# Substitutions in a minibinder against a staphylococcal helix-turn-helix protein

The target was a helix-turn-helix type 11 domain-containing protein from Staphylococcus.

Target sequence: MRITEQAYRILNIYTRLVQRQTVNKSDLAERFDVNKRTIQRDIDNLRNYLFENGSWQTQILYDAKAESYYLNRPDLINPKNFRHYPKISVTFEMTLEVFDKLRPYYTSELIQHKAEDVVLVRMRIPEPNALSLVFIYHSRIRVIEPASLLQKVVDAMLEMQKTYLNQEIKTNSGGTT

Starting binder sequence: SDEEDEREFARLAEEFEEASERYDEAVDAGDPEAAFEAGEEARRVLSELMNLFNKMKRKARERRQ

Backbone model:
């Protein structure tokens, strides 16, 4: 059974990117005997796919200096990106699906099942990391404790709402523009 | 089954190529409505193809365990 040339090319590029390879545009064009415009179209197709079907955090980036594509890392949930912040104890309510995605990355304790697919979990996690998770998973996770973090989440949501309703960002200088 | 997955994969790969060709033809003809329709079809088919590809890779990995 033969794969079309276009499908094979796209899957080859995708597989190399998800294996964390950096792929050079000129090398791809030469490998597949196509022009660089065709490679760009393949990348655009993959970008569309990842936007519609993957995490919004997973993006194909381009390094113009190396003329190469690579996947970004989903930095917002990786605790290594927060290693300079002290960890705190946070109690979350979350779906079982979210808990399964998070448990490889965090020291955590299941406190109880609140429902068939809803759990109460205590995690050791940097505070900025916890805030990021709330916005990534939004309706499927919430902070229960500590109250200070819960208040920060609420304040951030209110400020975000104001920003979009006012159609402008908050600044320290010239705050009337 | 694996055989059904492989037949569906080949079918989707062909459909994607056909939709991509219709997109290119519509762009060359200056027909934006046809280009939009073909582009949307190509996006949908590619999504199905990629999802099936990932399913097949997962099944192959599970067998090696």
């Amino acid at each position: 059974m033969r794969i079309t040339e276009q499908a094979y090319r796209i899957l080859n590029i995708y597989t190399r990117l998800v294996q964390r390879q950096t792929v050079n545009k000129s090398d791809l064009a030469e490998r597949f005997d196509v022009n660089k415009r065709t490679i760009q179209r393949d990348i655009d197709n993959l970008r569309n796919y990842l936007f519609e079907n993957g995490s919004w955090q997973t993006q194909i980036l381009y390094d113009a200096k190396a003329e190469s594509y690579y996947l970004n890392r989903p930095d917002l949930i990786n605790p290594k990106n927060f290693r300079h912040y002290p960890k705190i104890s946070v109690t979350f309510e979350m779906t079982l699906e979210v808990f399964d995605k998070l448990r490889p990355y965090y020291t955590s304790e299941l406190i109880q099942h609140k429902a068939e697919d809803v759990v109460l979990v205590r995690m050791r996690i940097p505070e900025p990391n916890a805030l990021s998770l709330v916005f990534i998973y939004h309706s499927r996770i919430r902070v229960i404790e500590p109250a200070s973090l819960l208040q920060k989440v609420v304040d951030a949501m209110l400020e975000m709402q104001k920003t979009y309703l006012n159609q402008e960002i908050k600044t320290n200088s010239g705050g009337t523009t | 089954s694996d055989e059904e997955d492989e037949r569906e994969f080949a079918r989707l790969a062909e459909e994607f190529e056909e939709a991509s060709e219709r997109y290119d033809e519509a762009v060359d003809a200056g027909d934006p409505e046809a280009a939009f329709e073909a582009g949307e079809e190509a996006r949908r088919v590619l999504s199905e193809l990629m999802n099936l590809f990932n399913k097949m890779k997962r099944k192959a990995r599970e067998r090696r365990q």

Every structure and binding outcome described here was predicted by computation, and none was measured.

## Step 1: glutamate 14 to serine

Glu14, in the binder's first helix, only grazed target Thr4. With serine there, the design came out behind in the prediction, and the starting sequence remained the current lead. The variant could not be placed reliably on the target, and so faint an original contact did little to explain why.

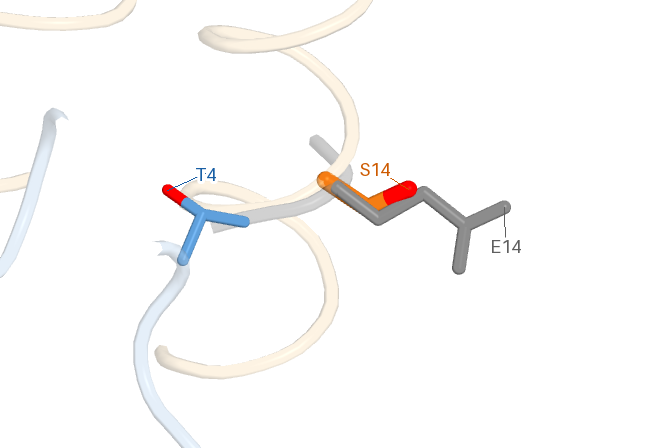
Glutamate 14 to serine beside target Thr4, with the old side chain in gray, the new one in orange and the target in blue. The close-ups each come from a single predicted structure, whose polar contacts are dashed; the text goes by what most predictions agree on, which may be fewer bonds.

## Step 2: alanine 13 to lysine

Binder Ala13 lay in light contact with target Thr4 and Ala7. The substitution to lysine was computed to be strongly unfavorable and was dropped. No dependable binding arrangement emerged, probably because a space that suited a methyl group could not take a long, charged side chain.

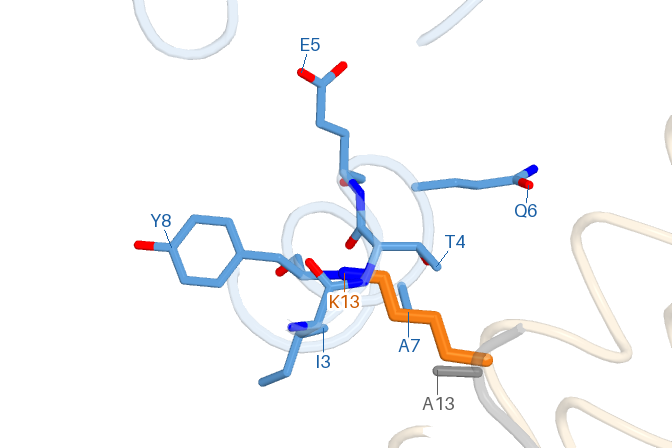
Alanine 13 to lysine, overlaid on the earlier pose, with target residues Ile3 through Tyr8.

## Step 3: aspartate 24 to asparagine

Further along the first helix, binder Asp24 formed a salt bridge with target Arg41. The asparagine variant was a far poorer predicted binder than the current lead, and its position on the target was uncertain. Asparagine has nearly the shape of aspartate but no charge, which suggested that the attraction to arginine was what mattered.

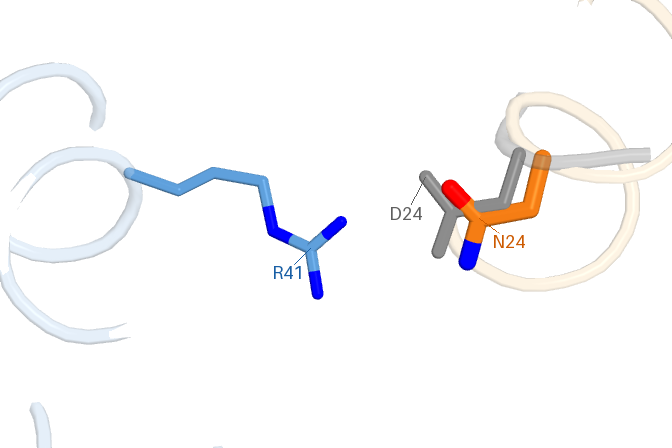
Aspartate 24 to asparagine, overlaid on the earlier pose, opposite target Arg41.

## Step 4: arginine 43 to phenylalanine

Arg43, in the binder's second helix, rested against target Asn48 and paired its charge with target Glu52. Phenylalanine underperformed badly in silico and was not kept. The prediction settled on no convincing complex. A rigid, nonpolar ring was probably a poor replacement for a flexible, charged chain on this polar surface.

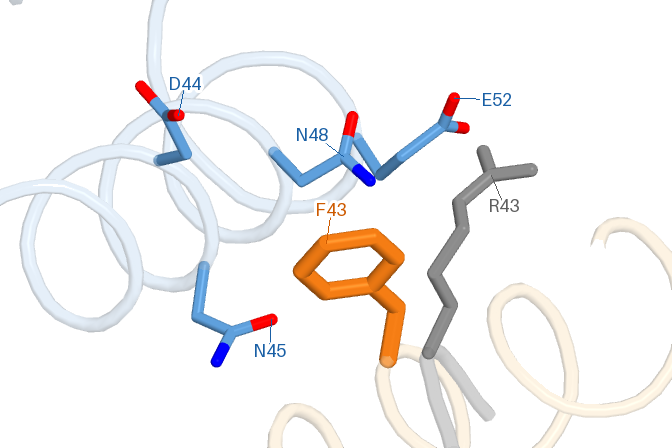
Arginine 43 to phenylalanine, overlaid on the earlier pose, near target Asp44, Asn45, Asn48 and Glu52.

## Step 5: arginine 7 to phenylalanine

Binder Arg7 had no consistent partner on the target. With phenylalanine in its place, the design came out behind the current lead in the prediction. Its bound geometry was unresolved, and the contacts offered no explanation for the setback.

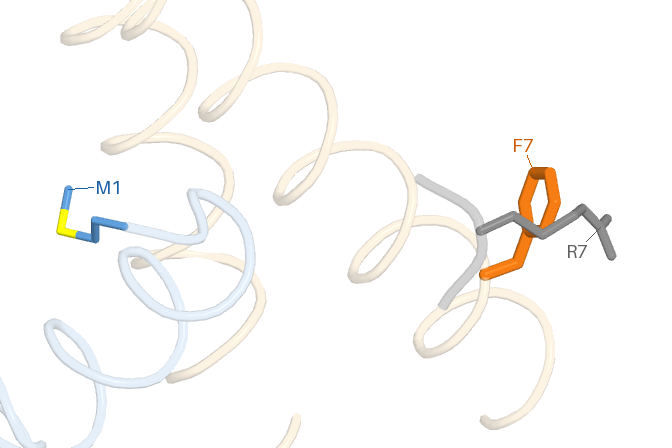
Arginine 7 to phenylalanine, shown with target Met1.

## Step 6: alanine 10 to asparagine, alanine 13 to arginine, glutamate 17 to phenylalanine

In the binder's first helix, Ala10 made no lasting contact, Ala13 brushed target Thr4 and Ala7, and Glu17 leaned on target Thr4. Together the substitutions were computed to be highly unfavorable, and all were discarded. No trustworthy complex was obtained. Crowding at position 13 would agree with the lysine result, although the three effects could not be separated.

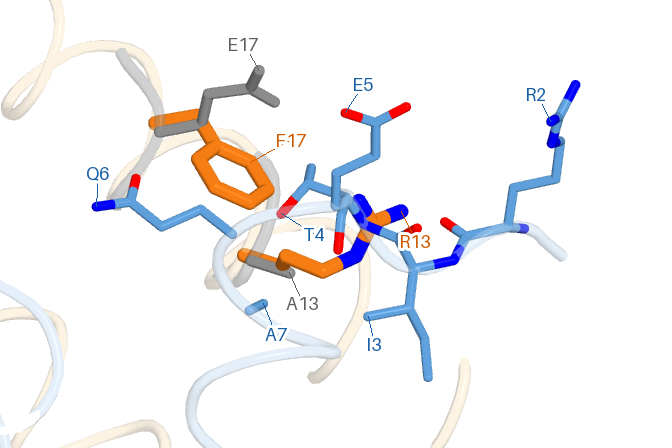
Glutamate 17 to phenylalanine and alanine 13 to arginine, overlaid on the earlier pose, with target residues Arg2 through Ala7.

## Step 7: glutamate 14 to proline

This substitution again replaced binder Glu14 and its glancing contact with target Thr4. The variant underperformed in silico, leaving the starting design as the current lead. It had no well-defined placement. Both proline and serine favor helices less than glutamate does, so a less stable first helix was a possible common cause.

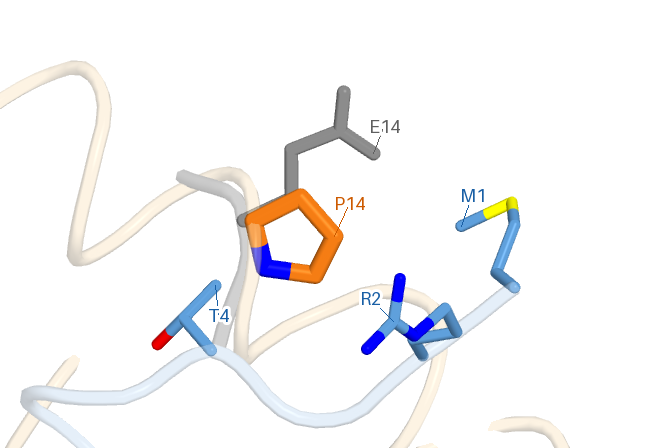
Glutamate 14 to proline near target Met1, Arg2 and Thr4.

## Step 8: methionine 50 to isoleucine

Met50, in the binder's second helix, sat against a hydrophobic patch formed by target Leu11, Tyr14, Leu46 and Tyr49. The isoleucine variant was a far better predicted binder and became the current lead.

Ile50 touched only the tyrosines of that patch, but contacts also shifted elsewhere. Binder Ser47 settled against target Tyr49, binder Tyr23 met target Arg41, and binder Arg43 hydrogen-bonded to target Asn45. Binder Asn54 lost its hydrogen bond to target Tyr49. The shorter, less flexible isoleucine may have let the helices seat better while keeping the patch covered.

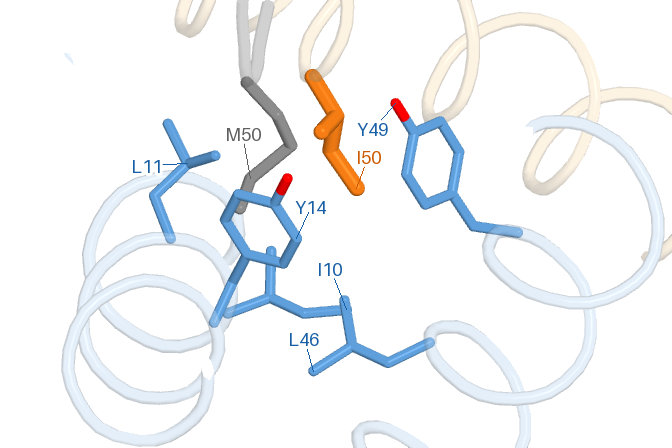
Methionine 50 to isoleucine among target Ile10, Leu11, Tyr14, Leu46 and Tyr49.

## Step 9: phenylalanine 53 to alanine

One helical turn beyond Ile50, binder Phe53 lay against target Leu11 and Tyr14. Alanine came out far behind in the prediction, so phenylalanine stayed. The variant lacked a reliable docking position, probably because a methyl group could not cover the hydrophobic surface that the ring had buried.

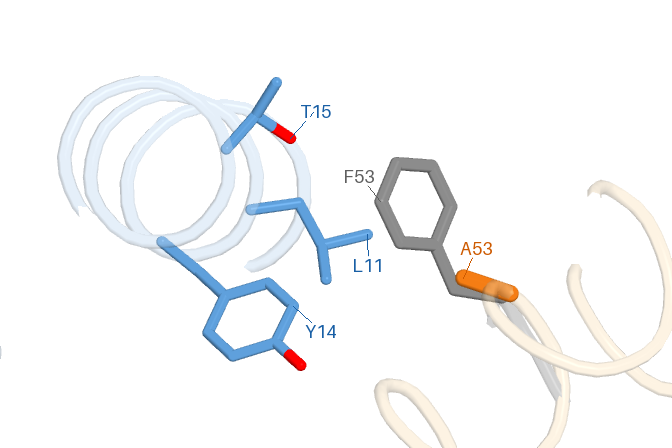
Phenylalanine 53 to alanine, overlaid on the earlier pose, with target Leu11, Tyr14 and Thr15.

## Step 10: phenylalanine 16 to threonine, aspartate 24 to tyrosine, arginine 43 to serine

In the current lead, Phe16 contacted target Gln6, Ala7 and Ile10, and Asp24 paired with target Arg41. Binder Arg43 hydrogen-bonded to target Asn45 and lay along target Asn48. The triple substitution underperformed by a wide margin in silico and was set aside. No clear complex formed in the model. Losing the charge at position 24 may have been enough, as in step 3, though shrinking the other two side chains could also have contributed.

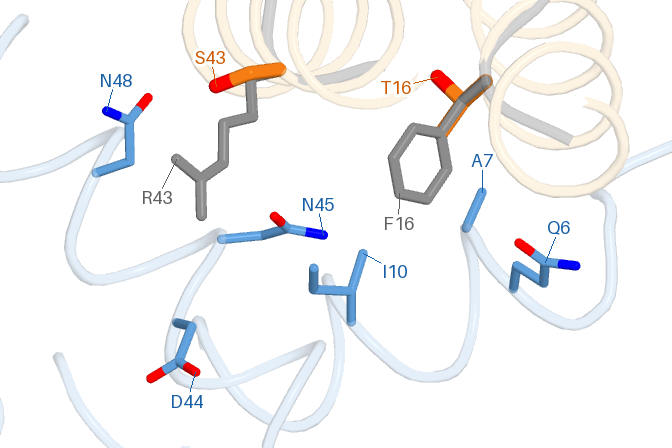
Phenylalanine 16 to threonine and arginine 43 to serine, overlaid on the earlier pose, with target residues including Gln6, Ile10, Asn45 and Asn48.

## Step 11: leucine 46 to phenylalanine

The binder's Leu46 nestled against target Ile10 and Asn45. Enlarging it to phenylalanine was computed to be strongly unfavorable, and the current lead stood.

The ring kept those partners and also reached the target's Leu46 and Tyr49, while binder Ile50 picked up target Leu11. However, binder Tyr23 parted from target Arg41, binder Leu49 left target Leu11, and binder Arg43 lost its hydrogen bond to target Asn45. The extra bulk may have wedged the helices into a poorer fit, even though the residue itself touched more of the target.

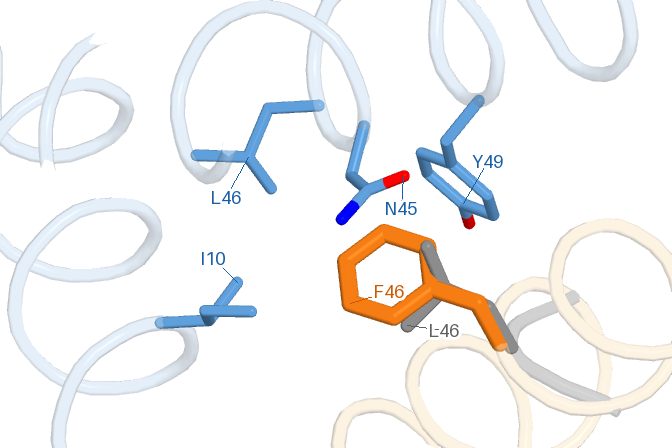
Leucine 46 to phenylalanine, with the old binder overlaid on the new pose, beside target Ile10, Asn45, Leu46 and Tyr49.

## Step 12: phenylalanine 9 to leucine

Binder Phe9 spanned target Ile3 and Leu11. The leucine variant outperformed the current lead in silico and replaced it, carrying Ile50 forward.

Leu9 retained only target Ile3. Nearby, binder Ala13 came against that same residue and binder Glu14 against target Thr4. Binder Tyr23 and Leu46 lost touch with target Arg41 and Ile10, respectively, and binder Arg43 gave up its hydrogen bond to target Asn45. A smaller hydrophobic residue plausibly let the first helix lie closer to the target's N-terminal loop. Because the Tyr23 and Arg43 losses were tolerated here, they were unlikely to explain step 11 alone.

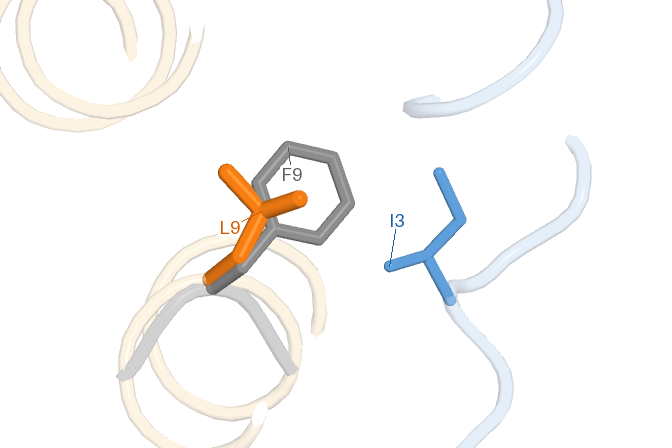
Phenylalanine 9 to leucine, with the old binder overlaid on the new pose, next to target Ile3.

## Step 13: serine 20 to threonine, glutamate 48 to leucine, lysine 57 to glutamine

Binder Ser20 hydrogen-bonded to target Gln6. On the binder's second helix, Glu48 had no regular target contact, and Lys57 skimmed target Tyr14, Thr15 and Val18. The combination came out ahead in the prediction, and all three substitutions entered the current lead.

Thr20 preserved the hydrogen bond and added packing against target Gln6, whereas Leu48 and Gln57 made no persistent contact. Threonine's extra methyl group offered the most visible explanation, but no variant tested it alone, so the gain belonged to the set.

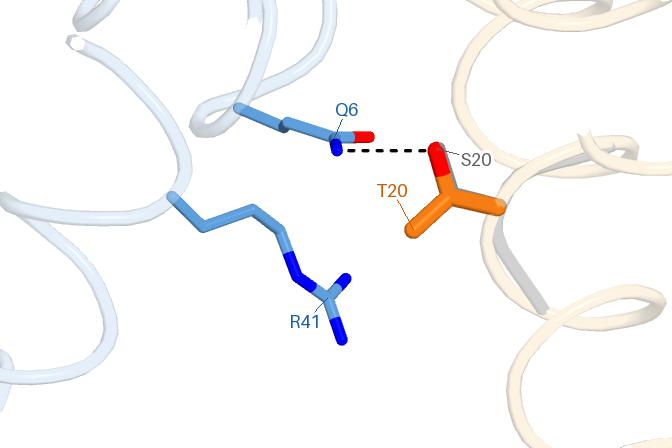
Serine 20 to threonine, with the old binder overlaid on the new pose, near target Gln6 and Arg41.

## Step 14: phenylalanine 16 to histidine, glutamate 17 to glutamine, glutamate 33 to valine

Binder Phe16 pressed on target Gln6 and Ile10, binder Glu17 touched target Thr4, and binder Glu33 had no steady partner on the target. The resulting design was a poorer predicted binder and was not carried forward.

His16 stayed against target Gln6 and hydrogen-bonded to it, but no longer reached target Ile10. Gln17 still met target Thr4, and Val33 remained unengaged. The new hydrogen bond may not have repaid the lost hydrophobic contact, although the other substitutions, each removing a negative charge, could also have mattered.

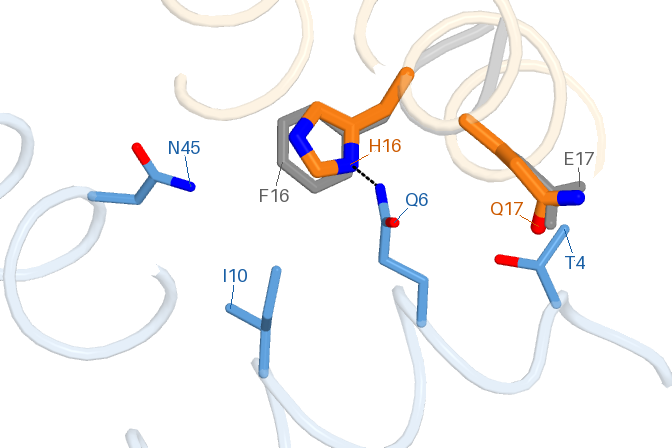
Phenylalanine 16 to histidine and glutamate 17 to glutamine, with target Thr4, Gln6, Ile10 and Asn45.

## Step 15: leucine 9 to proline, arginine 43 to methionine, isoleucine 50 to phenylalanine

In the current lead, Leu9 contacted target Ile3, Arg43 lay on target Asn48, and Ile50 met target Tyr14 and Tyr49. These substitutions were together computed to be very unfavorable and were rejected. The variant could not be positioned with any certainty. Proline may have disrupted the first helix, methionine removed a charge facing a polar surface, and phenylalanine may have crowded the tyrosines, but their individual effects remained unknown.

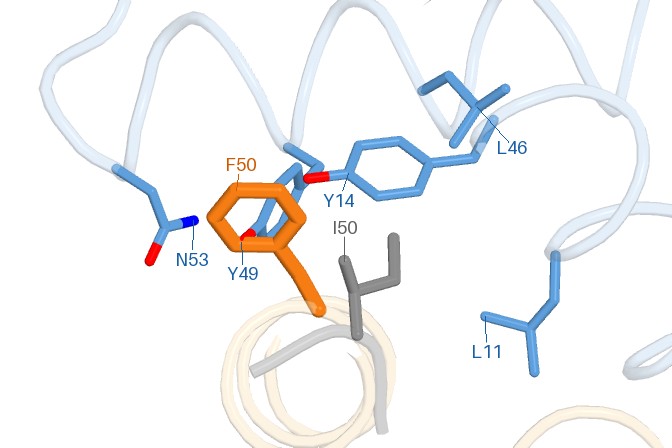
Isoleucine 50 to phenylalanine, overlaid on the earlier pose, among target Leu11, Tyr14, Leu46, Tyr49 and Asn53.

## The final design

The best design overall came from step 13 and was a far better predicted binder than the starting sequence. It differed from the start by carrying Leu9, Thr20, Leu48, Ile50 and Gln57.

Final binder sequence: SDEEDERELARLAEEFEEATERYDEAVDAGDPEAAFEAGEEARRVLSLLINLFNKMQRKARERRQ

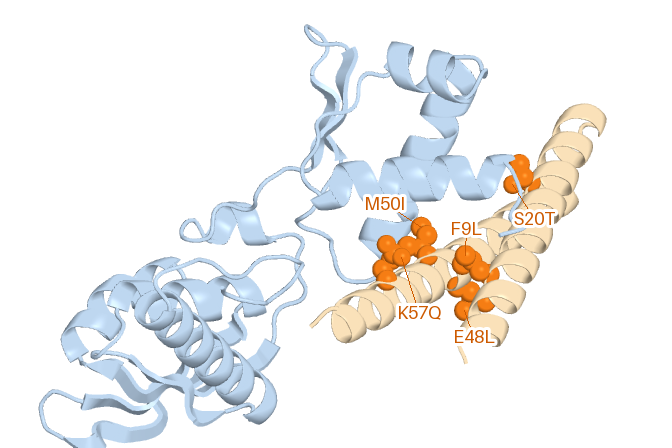
The whole final complex, with the target in pale blue, the binder in pale orange and the side chains that differ from the start as orange spheres.

## What the predictions favored for this target

On the binder's second helix, the predictions favored hydrophobic side chains of well-matched size. These were a compact isoleucine at 50 against target Tyr14 and Tyr49, a large phenylalanine at 53 over target Leu11 and Tyr14, and leucine at 46 beside target Asn45. Around them, binder Ser47, Asn51 and Asn54 hydrogen-bonded to target Asn53, Tyr49 and Tyr14, respectively, although those positions were never varied.

On the first helix, the favored design had leucine at 9 and a small alanine at 13 against target Ile3, glutamates at 14 and 17 beside target Thr4, and phenylalanine at 16 over target Gln6 and Ile10. A hydroxyl side chain at 20 hydrogen-bonded to target Gln6, with threonine supported only as part of a combination. Charged residues were preferred at two further binder positions: aspartate at 24 facing target Arg41, and arginine at 43 by target Asn48, even though its initial salt bridge did not persist.

The predictions argued against long, charged side chains at binder position 13, poor helix formers at 14, a neutral residue at 24, phenylalanine at 7, 43 or 46, and removal of the ring at 53. Overall they favored fit over bulk, since both single substitutions that improved predicted binding used a more compact hydrophobic side chain that itself touched less of the target.